Researcher: The target is the 5-oxoprolinase subunit PxpA: MTVEINCDMGEGYGLYKLANDEELMGFITAANVACGFHASDPVIMHKTVLLAQQYGVKVGAHPSYPDKQGFGRRFIELSCEELRSDLIYQIGALKGFLETLNMPLNHIKPHGALYGRAAVDEDTANVLCDVALKFKVPVYGMSGTVLERACRQHEVEFVAEFYADLDYGDKGQLIITREHHHIDPEQVREKMERVLHDGTVSSINGVVIPVTVQSICIHSDTPNAKEIGLAVSQTVNNYQHNKSVL

The starting minibinder is: REITIPVKYDGEVTEFTVDYDDDITEKELKKEIEDLIKENPEYFGDDMKPFVKQYDGEFLVALQSSSGDFYLV

The two are predicted to dock like this:
Amino acid sequence: MTVEINCDMGEGYGLYKLANDEELMGFITAANVACGFHASDPVIMHKTVLLAQQYGVKVGAHPSYPDKQGFGRRFIELSCEELRSDLIYQIGALKGFLETLNMPLNHIKPHGALYGRAAVDEDTANVLCDVALKFKVPVYGMSGTVLERACRQHEVEFVAEFYADLDYGDKGQLIITREHHHIDPEQVREKMERVLHDGTVSSINGVVIPVTVQSICIHSDTPNAKEIGLAVSQTVNNYQHNKSVL
Amino acid sequence: REITIPVKYDGEVTEFTVDYDDDITEKELKKEIEDLIKENPEYFGDDMKPFVKQYDGEFLVALQSSSGDFYLV
Repeated sequence: MTVEINCDMGEGYGLYKLANDEELMGFITAANVACGFHASDPVIMHKTVLLAQQYGVKVGAHPSYPDKQGFGRRFIELSCEELRSDLIYQIGALKGFLETLNMPLNHIKPHGALYGRAAVDEDTANVLCDVALKFKVPVYGMSGTVLERACRQHEVEFVAEFYADLDYGDKGQLIITREHHHIDPEQVREKMERVLHDGTVSSINGVVIPVTVQSICIHSDTPNAKEIGLAVSQTVNNYQHNKSVL
Repeated sequence: REITIPVKYDGEVTEFTVDYDDDITEKELKKEIEDLIKENPEYFGDDMKPFVKQYDGEFLVALQSSSGDFYLV
């Protein structure tokens, strides 16, 4: 099984930049490119796809609710048909740039409030699955959610994400972390080696928690994101190399 | 029955527990968690929103901050 590394990309607007996308592009295999509703514009989207092409990074759509002011992080009540149209519009726009560059659309990963809503709301999850079927791409999301179940029911490929910067409680629950401090890259490496080889994480109290990991998510807003990206990239590459030799 | 919500604050993990009866509804459990959040702003802030959905006789509980961080608990 090939394990991917993903990161949100192209999340600027006009002259505004939120992150240095190029610094992380060398460590990832898949970019979630903002589609213009929470961030990005036609020029930034085009440049982001070109940058991904330069680095050989696969490109997926990162669609959201239509809330640029809120960066797609506020829930907007939409009918299923309104949401379907918004998703098709956003993904279609990105796909237009990809086609001019002979690049495939790799996946869909919802952004922000849409990510959270799809994880718990059947109607939202079903609309995402319907759209993914039309574009013939997998959906990225969190295992154990309504979205995962909806994908299985619709025979849509679901790619389970793992967040290396999060910790687990003894019952497998994620630990809420409001302040993101410098993360020790060696702790990330050790966690990733365990996850990749054993399919488990250790809880804060040493309890073994099974996890499904198909794509590792890296956040560009972590203070030492570059060090974390390197640690994750090296660990995944070593795992994939050792697996291909065996 | 209980739901345990771990929060890392000031370098330590504090576990908040919501106890509930077998007949609680999604709406009632969500309200209990909203009250827990409101009573503990130093741990949750003022922008954490809970989601509750019942599946297969169990509750799926998640929290999402206004910064978009999503926690399945």

Modeller: Every structure and outcome here is a computed prediction, not a laboratory measurement.

Researcher: Does the binder substitution K53E reduce binding to the target?

Modeller: Yes, it reduces predicted binding, so the starting design remains the parent. K53, on strand 3, grazes target V120 and E122, while glutamate only grazes V120. A negative charge near E122 may be unwelcome, though these contacts are faint.

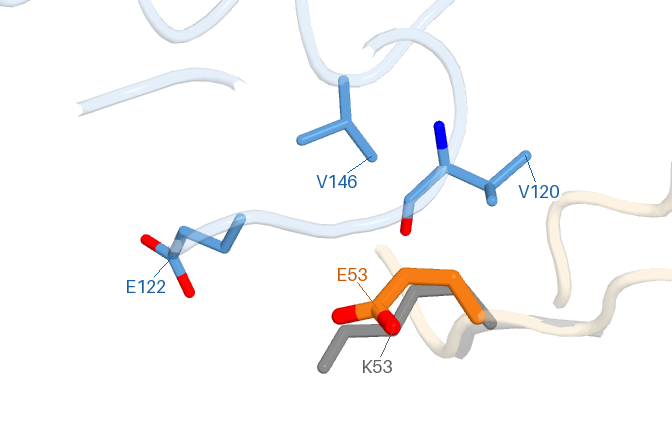
K53E beside target V120, E122 and V146, with the old side chain gray, the new one orange and target residues blue. These views use one predicted model apiece and draw its polar contacts as dashes; some don't hold up in repeat predictions, and the text doesn't count them.

Researcher: Is L72P expected to be affinity-enhancing or affinity-reducing?

Modeller: It is expected to be strongly reducing. L72, on strand 5, rests against target M142 and G144 and shares a backbone hydrogen bond with L174. Proline keeps only the M142 contact, probably because it lacks an amide hydrogen and fits strands poorly.

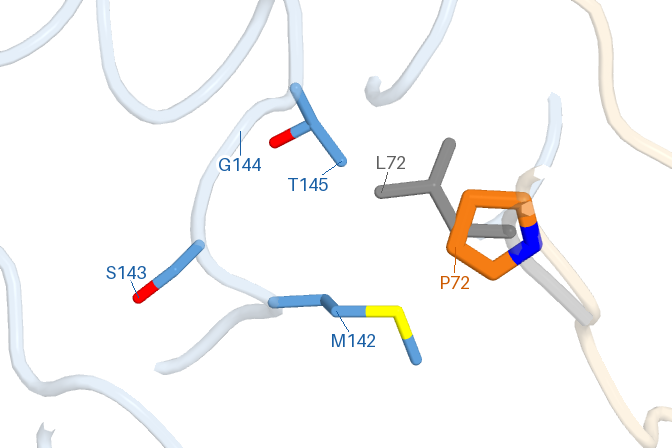
L72P beside target M142, S143, G144 and T145.

Researcher: Tell me whether combining T4K, F51I, A62D and L72Y affects binding.

Modeller: It seems to: predicted binding weakens greatly, and the binder can no longer be placed reliably. In the parent, T4 hydrogen-bonds through its backbone to target Q173, F51 and, faintly, A62 touch target V120, and L72 lies against target M142. Burying an aspartate or crowding in a tyrosine could be costly, but no single substitution can be blamed.

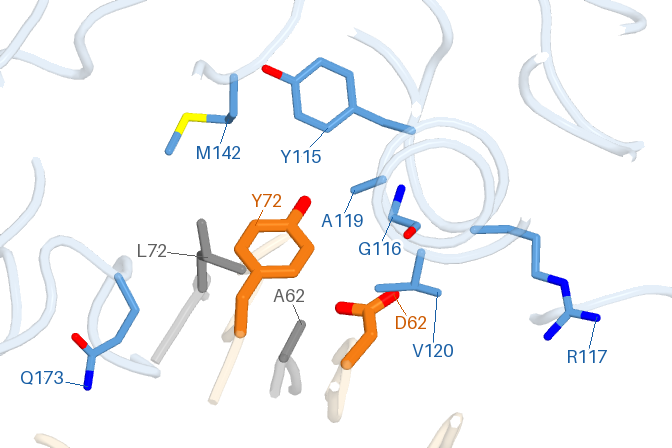
L72Y and A62D, with target residues including V120, M142 and Q173.

Researcher: Does V7A with Y55D reduce binding?

Modeller: No, predicted binding holds, and the parent stays. On strand 1, alanine touches target I176 as valine does. On strand 3, aspartate replaces tyrosine's packing against target R149 with a salt bridge, which may be an even trade.

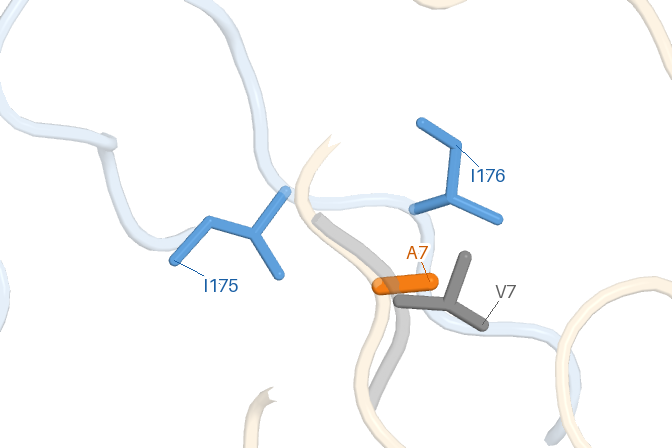
V7A beside target I175 and I176.

Researcher: Is F70I expected to enhance or reduce affinity?

Modeller: It is expected to do neither, and the parent is unchanged. F70, on strand 5, covers target Y115, G116, A119 and M142. Isoleucine keeps all but A119, while binder F51 gains packing nearby and some contacts elsewhere lapse. A smaller hydrophobic side chain seems sufficient.

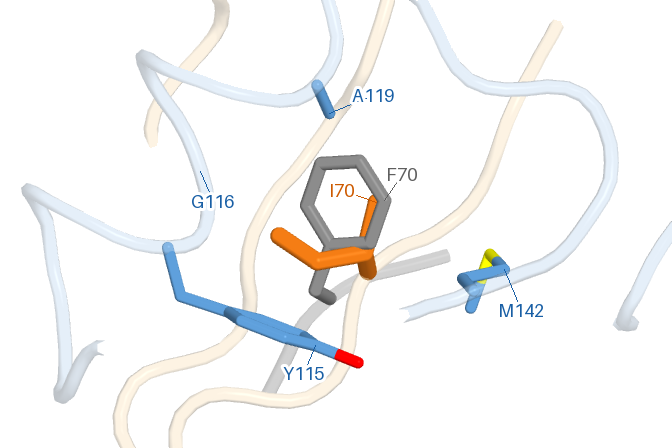
F70I beside target Y115, G116, A119 and M142.

Researcher: Tell me whether V7M with Q64Y affects binding.

Modeller: It seems to: modelled binding weakens. Methionine preserves the contact with target I176. Q64, on strand 4, hydrogen-bonds to the backbone of target G112, whereas tyrosine finds no lasting partner. That loss is a plausible cause, although the substitutions are not separated.

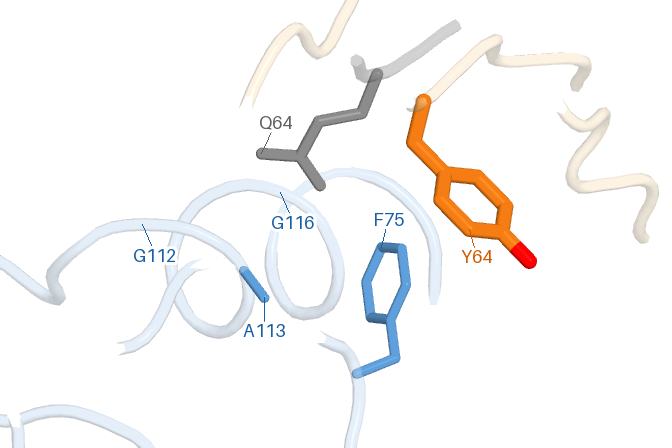
Q64Y beside target F75, G112, A113 and G116.

Researcher: Does P6L reduce binding to the target?

Modeller: No, it increases predicted binding, and this design becomes the parent. Like proline, leucine on strand 1 lies against target Q173 and I175 and pairs its backbone with I176. Binder Y55 also gains a hydrogen bond to target R149. The local contacts don't explain the gain, though leucine may suit a strand better.

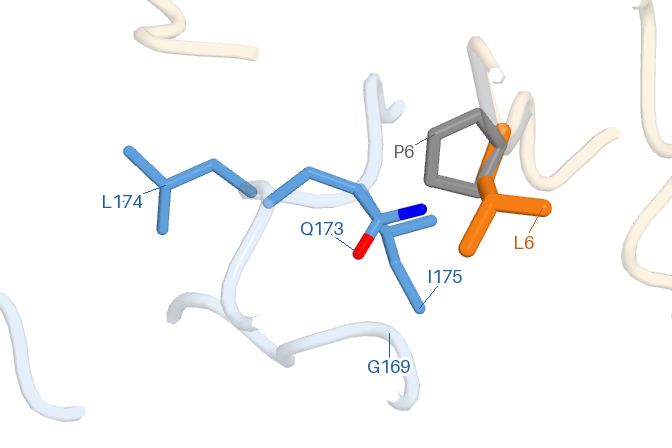
P6L beside target G169, Q173, L174 and I175.

Researcher: Is F51Y with D56E expected to be affinity-enhancing or affinity-reducing?

Modeller: It is expected to be neither, so the pair is not kept. On strand 3, tyrosine retains target V120 and exchanges F75 for G116. Loop residue D56 forms a salt bridge with target R149 that the longer glutamate loses. Either that bridge matters little or the tyrosine compensates.

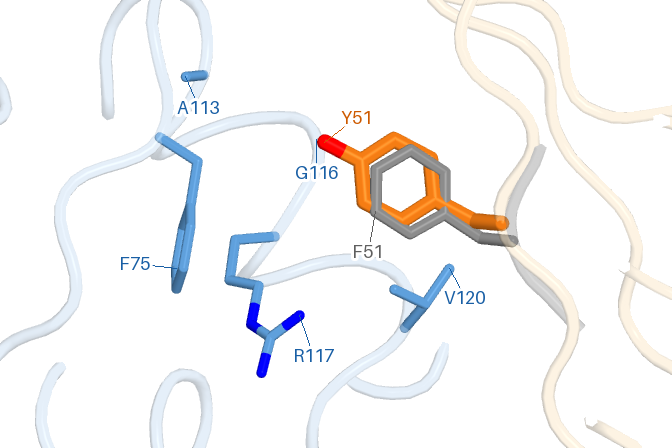
F51Y, with target residues including F75, G116 and V120.

Researcher: Tell me whether F70R affects how the binder binds the target.

Modeller: It seems to: predicted binding weakens sharply, with no dependable bound arrangement. Phenylalanine occupies a largely nonpolar patch around target Y115, A119 and M142, where arginine's charge would probably be costly to bury.

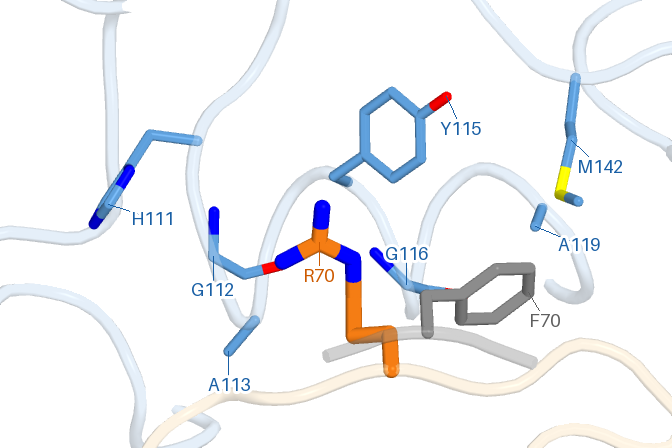
F70R, with target residues including Y115, G116, A119 and M142.

Researcher: Does F51Y with Y55L reduce binding?

Modeller: No, predicted binding increases, and both enter the parent. Y51 again meets target G116 and V120. L55 gives up tyrosine's hydrogen bond to target R149 but still leans on that residue, and binder K53 settles against target V120. Nonpolar contact seems to suffice at position 55, though the gain belongs to the pair.

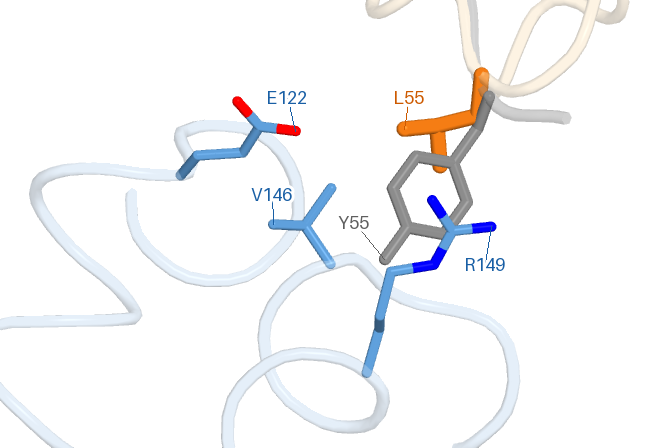
Y55L beside target E122, V146 and R149.

Researcher: Is F70K with V73A expected to enhance or reduce affinity?

Modeller: It is expected to reduce it greatly. Lysine fails to hold the patch that F70 covers, and binder D69 loses its hydrogen bond to target H180. The binder's last residue, 73, only brushes the target in either form. As with arginine, charge at position 70 is the likely problem.

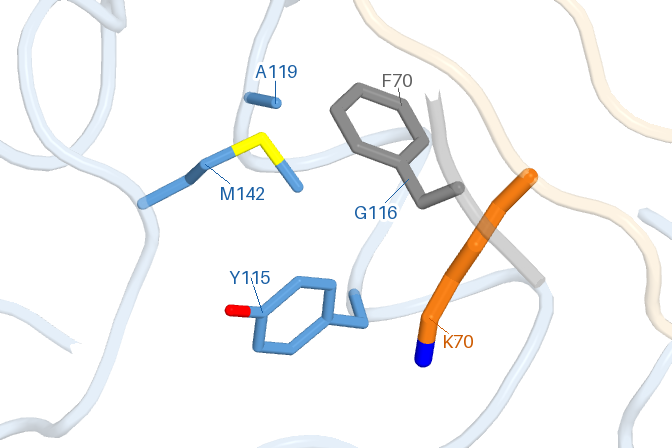
F70K beside target Y115, G116, A119 and M142.

Researcher: Tell me whether E42R with L72F affects binding.

Modeller: It seems to: computed binding is much weaker. Loop residue 42 loses a glancing contact with target R178. F72 keeps target M142 and the backbone bond to L174, but shifts from G144 to T145. The ring may be too bulky, though such modest contact changes don't explain so large a drop.

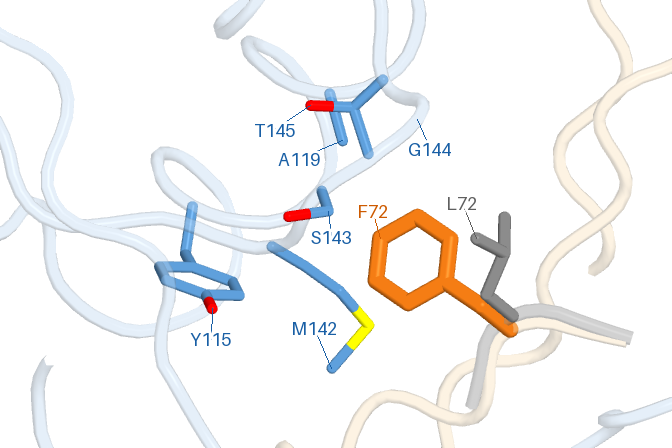
L72F, with target residues including M142, G144 and T145.

Researcher: Do Y51F, K53G, L60W and F70I together reduce binding?

Modeller: No, they increase predicted binding, and all join the parent. On strand 4, L60 touches target T145, whereas tryptophan spans V120, T145, V146 and R149. F51 lies against target A113, G116 and R117, and I70 keeps target Y115 and G116. Glycine gives up K53's salt bridge to target E122, while binder K8 and E26 gain bridges to target D167 and R117, respectively. Tryptophan's broad surface may help, and glycine may let the strand approach closely, but neither effect is isolated.

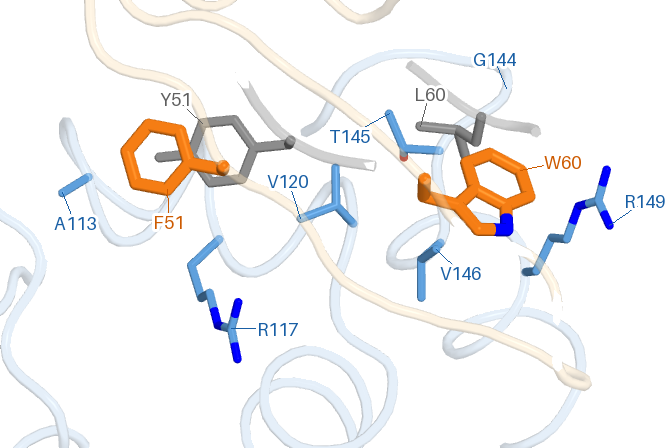
L60W and Y51F, with target residues including R117, V120, T145, V146 and R149.

Researcher: Is P41W with G53N expected to be affinity-enhancing or affinity-reducing?

Modeller: It is expected to be reducing. Loop residue 41 loses its light touch on target R178. Asparagine engages target V120 and D121 more than glycine does, even bonding to V120's backbone, but binder E26 and V52 lose their links to target R117. The added side chain may displace its neighbors.

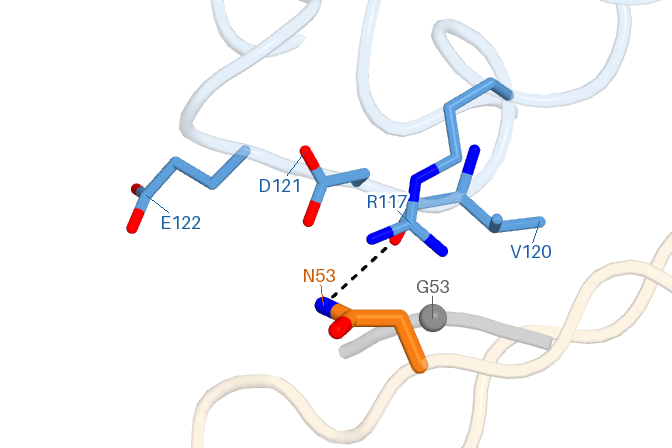
G53N beside target R117, V120, D121 and E122.

Researcher: Tell me whether L55R with Q64L affects binding.

Modeller: It seems to: predicted binding falls steeply. Arginine gains a salt bridge to target E122, but loses leucine's contact with V146 and brings positive charge close to R149. L64 still touches the target, yet cannot make glutamine's hydrogen bonds to the backbone of target R73 and A113. Either substitution could be responsible.

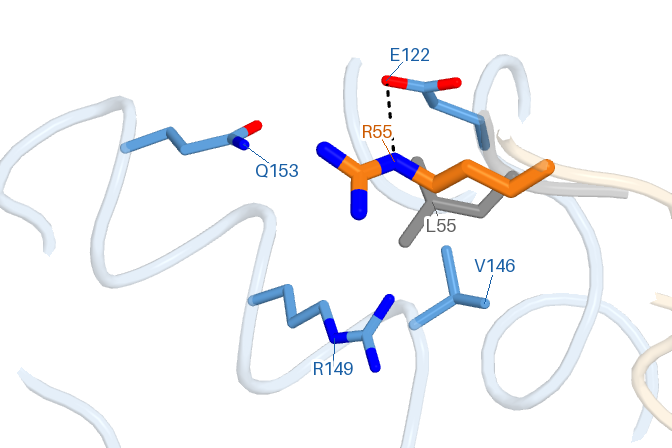
L55R beside target E122, V146, R149 and Q153.

Researcher: Does Q64I with L72N reduce binding?

Modeller: Yes, it reduces predicted binding, so the parent stands. I64 touches target G116 but forfeits the same hydrogen bonds. N72 trades target T145 for M142 and a hydrogen bond to the backbone of S143, apparently too little to offset the losses.

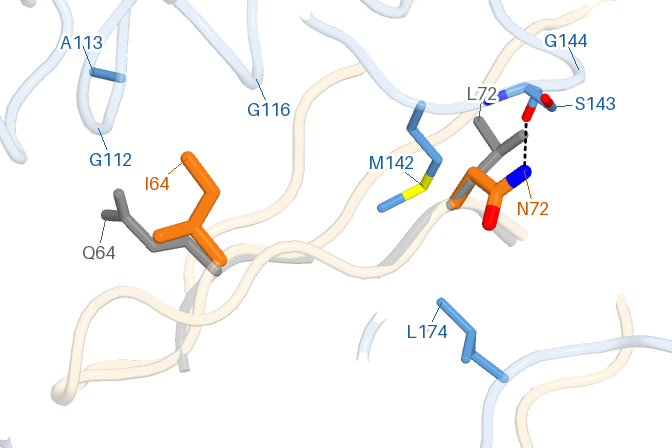
L72N and Q64I, with target residues including A113, G116, M142 and S143.

Researcher: Which design is best overall?

Modeller: The current parent, carrying P6L, K53G, Y55L, L60W and F70I, is predicted to bind far better than the start, with a confidently modelled interface: REITILVKYDGEVTEFTVDYDDDITEKELKKEIEDLIKENPEYFGDDMKPFVGQLDGEFWVALQSSSGDIYLV

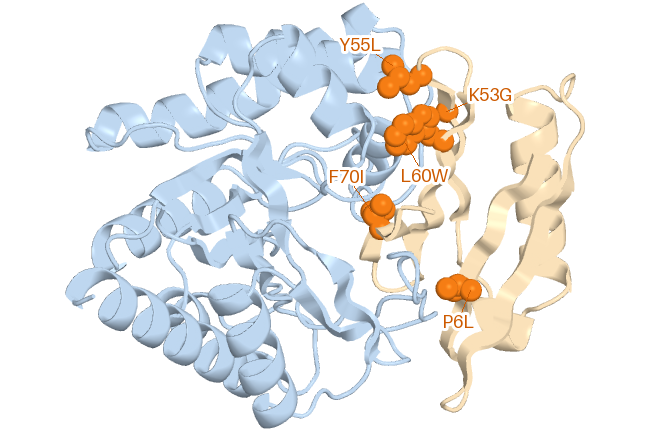
The final complex, with the target pale blue, the binder pale orange and side chains that differ from the start as orange spheres.

Researcher: What does this target want from a binder?

Modeller: The predictions favor hydrophobic packing supported by hydrogen bonds to the target's backbone. Along the target loop from Q173 to I176, they favor leucine at binder position 6, with backbone pairing from positions 6 and 8. Against the target's helices, the preferred combination is an aromatic ring at 51, glycine at 53, leucine at 55 and tryptophan at 60. Position 70 suits phenylalanine or isoleucine, 72 does best as leucine, and 64 as glutamine, whose amide reaches the target's backbone.

They disfavor positive charge at 70, proline at 72 and glutamate at 53. Less certainly, since the evidence comes from combined substitutions, they also disfavor aromatic rings or asparagine at 72, arginine at 55, and tyrosine, leucine or isoleucine at 64.